Target, a polymer-forming cytoskeletal protein or one domain of it: MNTIIINGQRFNTSGNNISVTNNQVIVDGKVVQGNLSGIVEVKFEGDLASLKCNGSATVNGNVFGSVNAGGSVDCGDVGKNIDAGGSVTCGFVGGNIDAGGSVRYKK

Starting binder, a nanobody: DVQLVESGGGLVQPGGSLRLSCAASGFTSSDYTMGWFRQAPGKEREFIGGIIVKIGSTYYAVSVKGRFTISRDNSKNTLYLQMNSLRPEDTAVYYCAAGSYKSAGDNGEADYWGQGTLVTVSS

Computed backbone of the complex, before any changes:
């Protein structure tokens, strides 16, 4: 089980494909949290297959696929792309980084 | 055309080991990821682990960390999955998958999939 934090609220999950759409948090294709409003921040401890959210994202781990965030992104290595509305702090990124703010590499 | 061909599946006893291979062809550069997924009957497809080909970094799902090892032979463009300490719950069809950095759209995980190889862990 890995820890996921959604707007400060802690959950445990075994999934690693995270999407926030239509005021819902979806993990591995299943809704795990509904009735959210406004900007949703995601923090995850571990490696992910992918991440999509409308707020900031912090991943203490690496992402096999892509990261899409409405706000800032702080993560390890990313196998495909990062698309962020704010700043990006990351490791290696195999594809493209599209950031609204600055980009800073951890290595 | 990109093609991924898995091999090495079979029947193995609990506690045993098995090595899967995925031969890849049709890539024009090293700008891609490769990984392993599995799907047991009646369940959603599960990410097992992967590698960023360009830098060699490997990643694992918590369910297999410490038991499974991903490696790659760059000269043969072949991905391996070494599975040790196998359990009945590891029974599934195992898929090789790849993601291109140039892929359009943001599907999140992977763009290309193999046909799968069955692994059965049973006494």
């Amino acid at each position: 089980m890995n820890t996921i934090i959604i707007n400060g609220q802690r959950f445990n999950t075994s999934g690693n494909n995270i999407s926030v759409t239509n005021n819902q948090v979806i993990v591995d294709g299943k809704v795990v949290q509904g009735n959210l409003s406004g900007i949703v921040e995601v923090k995850f401890e571990g490696d992910l297959a992918s991440l999509k959210c409308n707020g900031s994202a912090t991943v203490n781990g690496n992402v096999f696929g892509s990261v899409n965030a409405g706000g800032s992104v702080d993560c390890g290595d990313v196998g495909k792309n990062i698309d962020a509305g704010g700043s990006v702090t990351c490791g290696f990124v195999g594809g493209n980084i599209d950031a609204g703010g600055s980009v800073r590499y951890k290595k | 055309d990109v093609q991924l061909v898995e091999s090495g599946g079979g029947l193995v006893q609990p506690g045993g080991s098995l090595r899967l291979s995925c031969a890849a062809s049709g890539f024009t550069s090293s700008d891609y990821t490769m990984g392993w997924f599995r799907q047991a009957p009646g369940k959603e497809r599960e990410f097992i682990g992967g590698i960023i080909v360009k830098i060699g970094s490997t990643y694992y799902a918590v369910s297999v960390k410490g038991r499974f090892t991903i490696s790659r032979d760059n000269s043969k463009n072949t991905l391996y999955l070494q599975m040790n300490s196998l359990r009945p719950e590891d029974t599934a069809v195992y898929y090789c998958a790849a993601g291109s950095y140039k892929s359009a759209g943001d599907n999140g995980e992977a763009d290309y999939w193999g046909q799968g190889t069955l692994v059965t862990v049973s006494s």

The site spans strands and loops of the target, where the aromatic F64 and F92 lie among glycines and polar residues. With each chain numbered sequentially, rather than by an antibody scheme, binder T33 and F47 rest on target F64, while I52, K54 and I55 of CDR2 cover target F92. In CDR3, E109 hydrogen-bonds to target N17 and D111 forms a salt bridge with target K80. Nothing here is measured; all structures and effects are predicted.

Each variant is compared with the parent sequence, meaning the best design so far. The first swaps Y to H at position 101 and D to G at position 111, and is predicted to bind far less strongly. In the parent, Y101 lies against target G94 and G95, and D111 pairs with target K80. The variant cannot be placed reliably, so its contacts are unknown, although loss of the charge pair is a plausible cause.

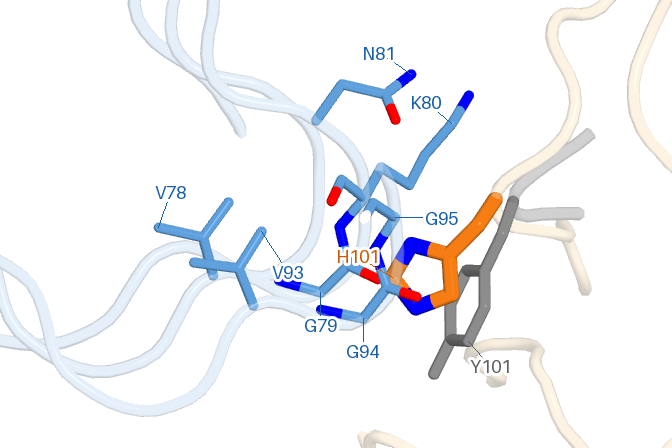
Y to H at position 101, overlaid on the parent pose near target G94 and G95, with the old side chain gray, the new one orange and target residues blue. Here and below, any dashes link polar atoms that lie close in one sampled model; some don't hold up in repeat predictions, and the text doesn't count them.

With Y to S at position 59 and Y to T at position 101, affinity will probably increase greatly. T101 still touches target G94 and G95. S59 keeps target D47 but releases target N62, which gains hydrogen bonds from binder S57 and the T58 backbone. Removing the ring at 59 may let CDR2 settle closer, though neither swap is tested alone. This variant becomes the parent sequence.

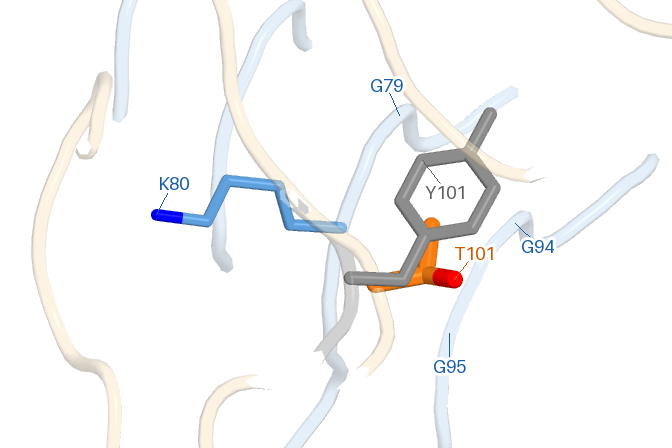
Y to T at position 101, beside target G94 and G95.

The modelled interaction is essentially unaffected by T to N at position 33 with T to S at position 101. N33 stays on target F64 and G79, and the new residues add hydrogen bonds to the target backbone at G79 and G94, respectively. Binder N107 loses its packing against target N68, possibly offsetting these gains. Neither swap is kept.

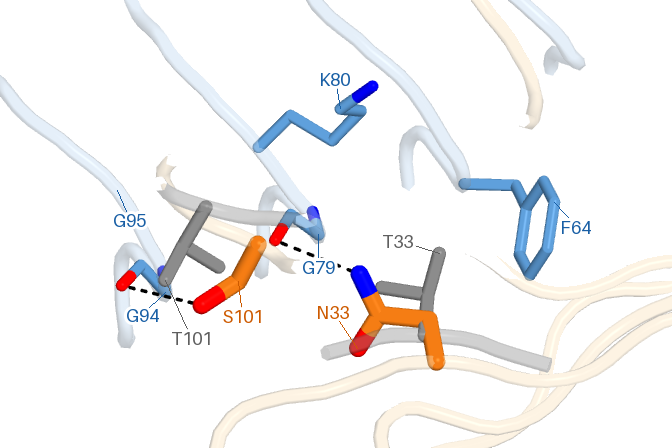
T to N at position 33 and T to S at position 101, with target F64, G79 and G94.

The variant with I to Y at position 51 and I to M at position 52 is predicted to perform on par with the parent sequence, which is retained. Position 51 hardly engages the target with either residue. M52 keeps target D77, V78 and G79 but loses F92, suggesting some latitude in hydrophobic shape here.

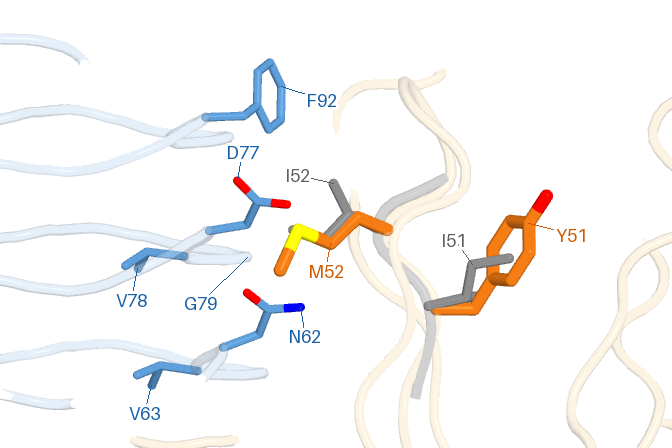
I to Y at position 51 and I to M at position 52, near target D77, V78, G79 and F92.

For M to W at position 34 with T to Q at position 101, affinity is estimated to be higher than that of the parent sequence. Residue 34 only grazes target F64 before and after. Whereas T101 rests on target G94 and G95, Q101 keeps G94 and hydrogen-bonds to the backbone of target G79. Glycine leaves its backbone accessible, which may suit the long reach of this amide. Binder T33 also gains target K80, binder E44 gains target G29, and the binder F47 backbone bonds to target N16. The swaps cannot be credited separately, and both are carried forward.

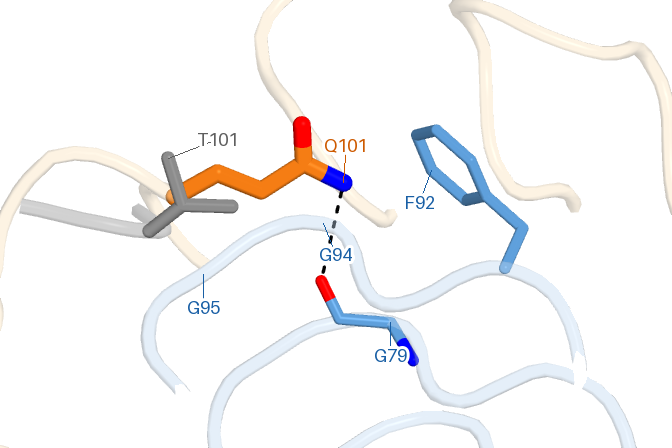
T to Q at position 101, beside target G79 and G94.

A variant with T to N at position 33 and Q to S at position 101 is computed to bind far less strongly than the new parent sequence. Both residues preserve their predecessors' contacts, including hydrogen bonds to the target backbone at F64 and G79. Binder F47 loses its bond to target N16, but the contacts do not readily explain so large a drop.

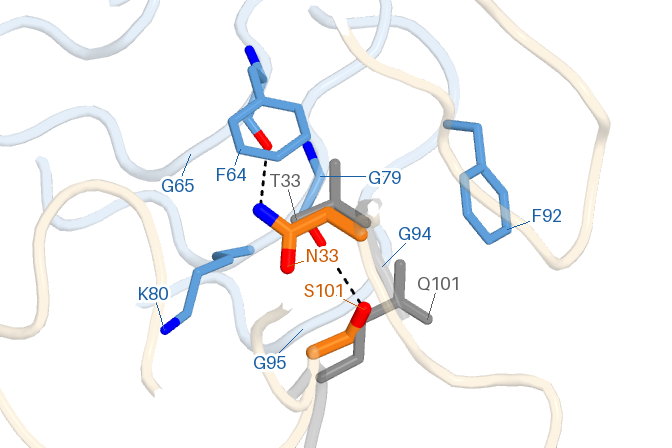
T to N at position 33 and Q to S at position 101, with target F64, G79 and G94.

After swaps of S to Y at position 59 and Q to E at position 101, affinity is expected to fall sharply. Y59 reaches beyond target D47 to N62 and D77, while binder S57 loses its hydrogen bonds to those two residues, as though displaced. E101 loses the bond to target G79, perhaps because a carboxylate cannot donate a hydrogen bond as an amide can.

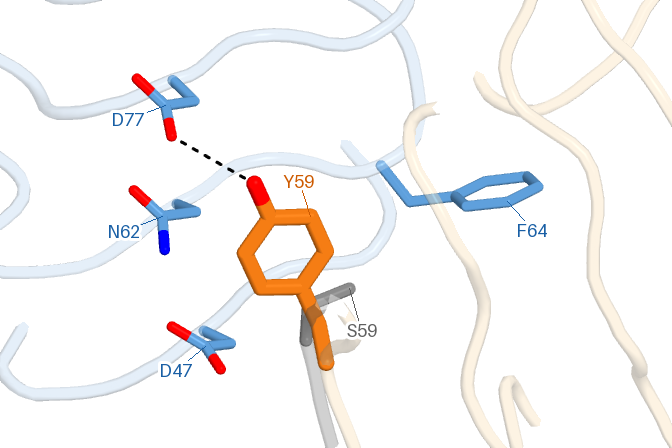
S to Y at position 59, among target D47, N62 and D77.

The predicted interaction changes little with K to V at position 54 and S to H at position 103. Valine meets target F92 as lysine does, suggesting that nonpolar contact matters more there than charge. Residue 103 goes from brushing target N81 to bonding with it through the binder backbone, without evident net benefit. The parent sequence stands.

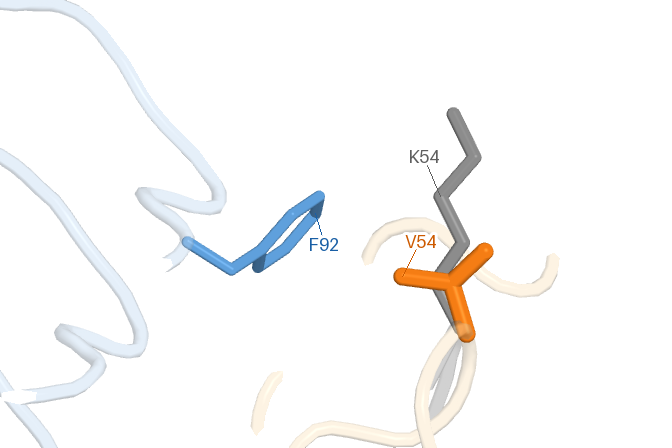
K to V at position 54, against target F92.

The variant with T to P at position 33 and S to G at position 59 is predicted to perform worse than the parent sequence. Proline preserves packing on target F64, G79 and K80 but, having no donor group, gives up the hydrogen bond to the F64 backbone. Glycine nearly abandons target D47, and binder Q101 loses its bond to target G79. Either swap could be responsible.

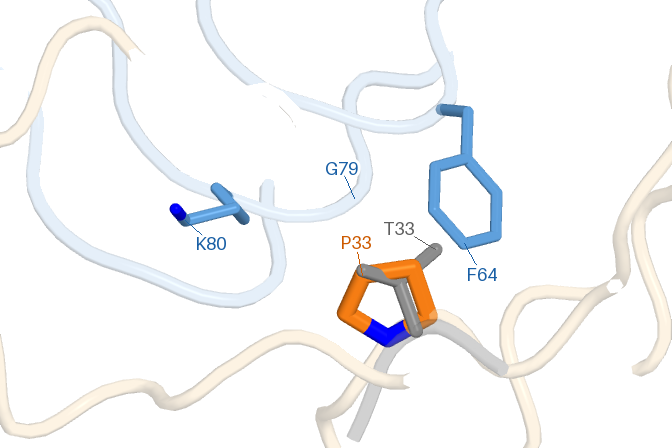
T to P at position 33, beside target F64, G79 and K80.

With A to F at position 97 and G to Y at position 99, estimated affinity is far below that of the parent sequence. The original small residues scarcely reach the target, whereas both rings contact target F64, and Y99 also meets target G65 and K80. Binder F37 and T33 lose target F64 and K80, respectively, so the added bulk probably disrupts an existing fit.

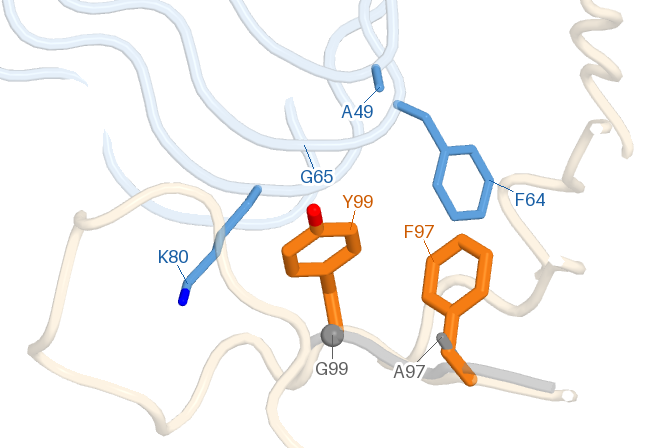
A to F at position 97 and G to Y at position 99, near target F64, G65 and K80.

A variant carrying I to L at position 55 and D to T at position 106 is modelled as binding less strongly than the parent sequence. L55 retains target F92 and adds D77. Residue 106 exchanges a backbone hydrogen bond to target K80 for a bond to target N68. Binder T33 also loses K80, so a looser hold on this lysine may account for the decline.

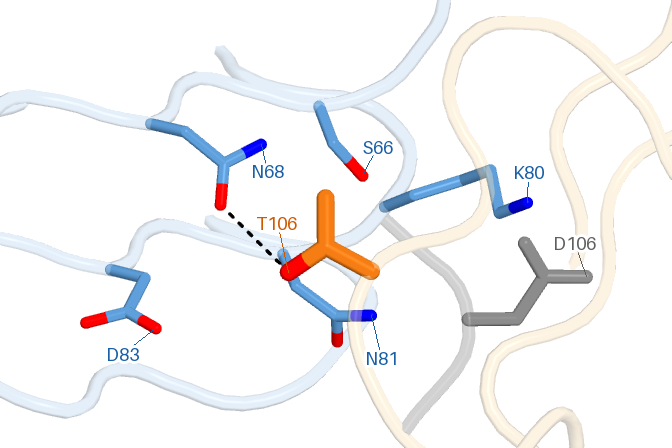
D to T at position 106, near target N68 and K80.

When I to L at position 55 is paired with S to N at position 57, affinity will probably decrease greatly. L55 again adds target D77. S57 bonds to both target N62 and D77, but N57 bonds only to D77, and the binder T58 backbone also releases N62. The larger amide seems to fit this compact polar network less well than a hydroxyl.

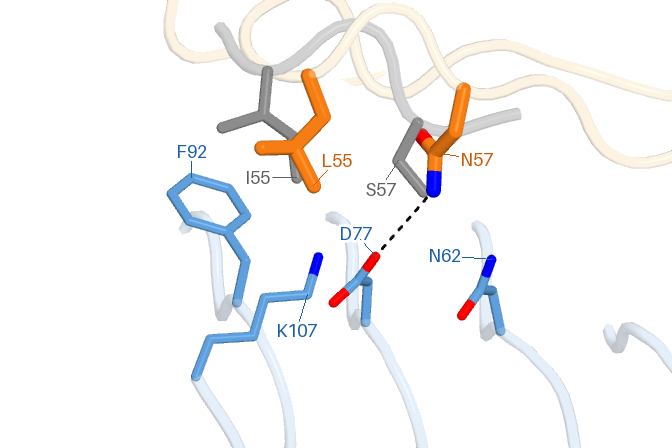
I to L at position 55 and S to N at position 57, with target N62, D77 and F92.

With D to Y at position 106 and E to R at position 109, the predicted interaction suffers severely. In the parent, the D106 backbone bonds to target K80 and E109 to target N17. No dependable complex emerges for the variant, so it is only conjecture that replacing two acids with a ring and a cation is unfavorable near the target lysine.

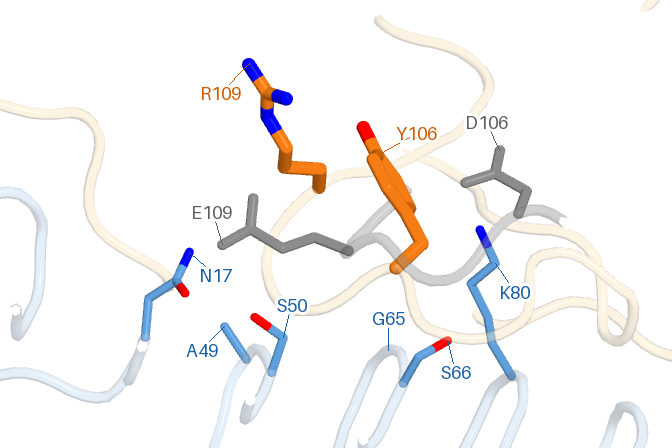
D to Y at position 106 and E to R at position 109, overlaid on the parent pose near target N17 and K80.

The variant with A to Y at position 110 and D to R at position 111 is expected to perform far worse than the parent sequence. Y110 packs against target F64, which alanine only skims, but R111 finds no stable partner and the salt bridge to target K80 disappears. Binder T33 also loses its bond to the target F64 backbone. Charge reversal is a likely contributor, consistent with the earlier variant that also removes D111.

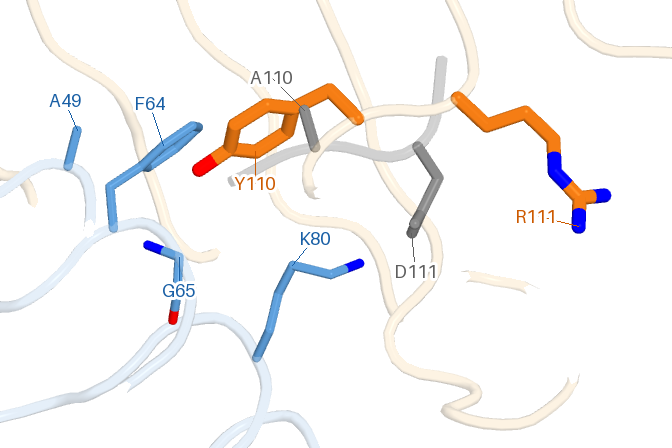
A to Y at position 110 and D to R at position 111, near target F64 and K80.

For T to D at position 33 with E to D at position 109, affinity is estimated to be much lower than that of the parent sequence. D33 loses both the bond to the target F64 backbone and the contact with target K80. D109, perhaps too short, leaves target N17 and A49, and its backbone bonds to target K80 instead. Binder E44 also parts from target D28 and G29.

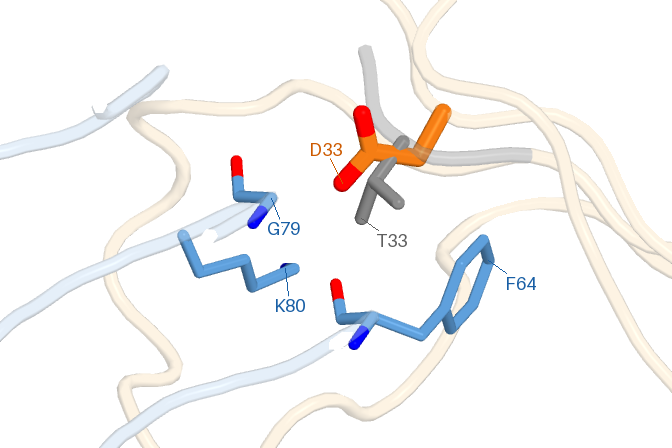
T to D at position 33, beside target F64, G79 and K80.

A variant with S to H at position 59 and Q to S at position 101 is predicted to bind much less strongly than the parent sequence. H59 keeps target D47 and bonds to target N62, while binder S57 and T58 lose their bonds to that asparagine. As with tyrosine, a ring here appears to compete with its neighbors. S101 gives up target G79 and G94 for G95.

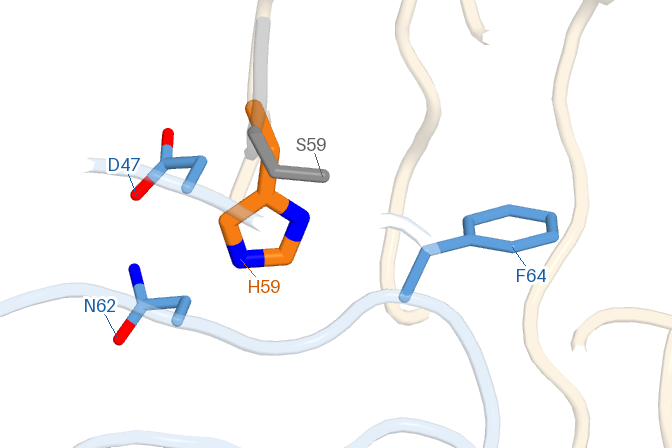
S to H at position 59, beside target D47 and N62.

Given T to D at position 33 and S to T at position 100, affinity will probably drop steeply. Residue 100 remains at the fringe of target K80. D33 again loses target K80 and the bond to the F64 backbone, and binder F47 and G108 lose backbone bonds to target N16 and S66, respectively. The recurrence suggests that a carboxylate is a poor substitute for the threonine hydroxyl.

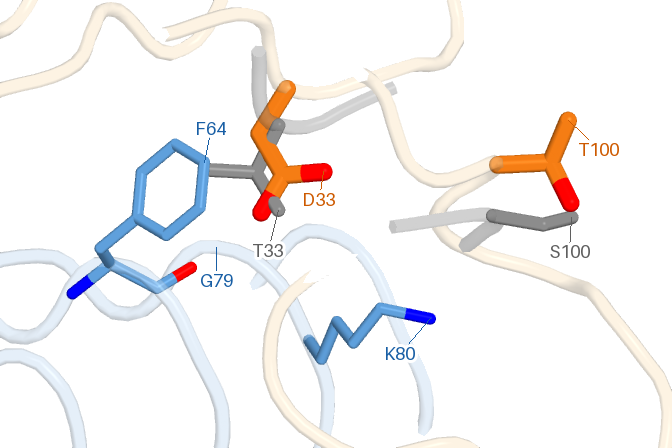
T to D at position 33 and S to T at position 100, with target F64, G79 and K80.

The best design overall carries W34, S59 and Q101 and is predicted to bind far better than the starting nanobody: DVQLVESGGGLVQPGGSLRLSCAASGFTSSDYTWGWFRQAPGKEREFIGGIIVKIGSTSYAVSVKGRFTISRDNSKNTLYLQMNSLRPEDTAVYYCAAGSQKSAGDNGEADYWGQGTLVTVSS

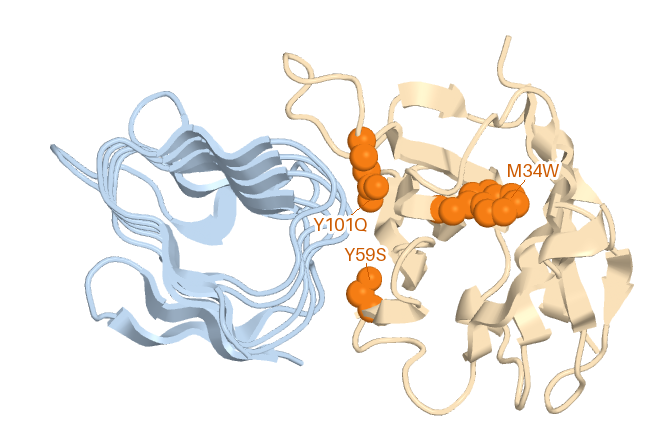
The final complex, with the target pale blue, the binder pale orange and side chains that differ from the start shown as orange spheres.

The predictions favor a binder that surrounds target F64 with T33, F37 and F47, and covers target F92 with aliphatic surface from positions 52, 54 and 55, of which 52 and 54 tolerate some variation. They favor serines at binder positions 57 and 59, apparently leaving room for hydrogen bonds to target N62 and D77, and a neutral glutamine at 101, in a design that also carries W34, to reach the target G79 backbone. The preferred CDR3 keeps D106 and D111 on target K80, N107 and G108 on target S66, and E109 on target N17.

Although every inference rests on paired swaps, the predictions argue against rings at binder position 59, aspartate or proline at 33, aromatic bulk at 97 and 99, and removal of the CDR3 acids. New contacts do not appear to help when they displace those already holding target N62, F64 and K80.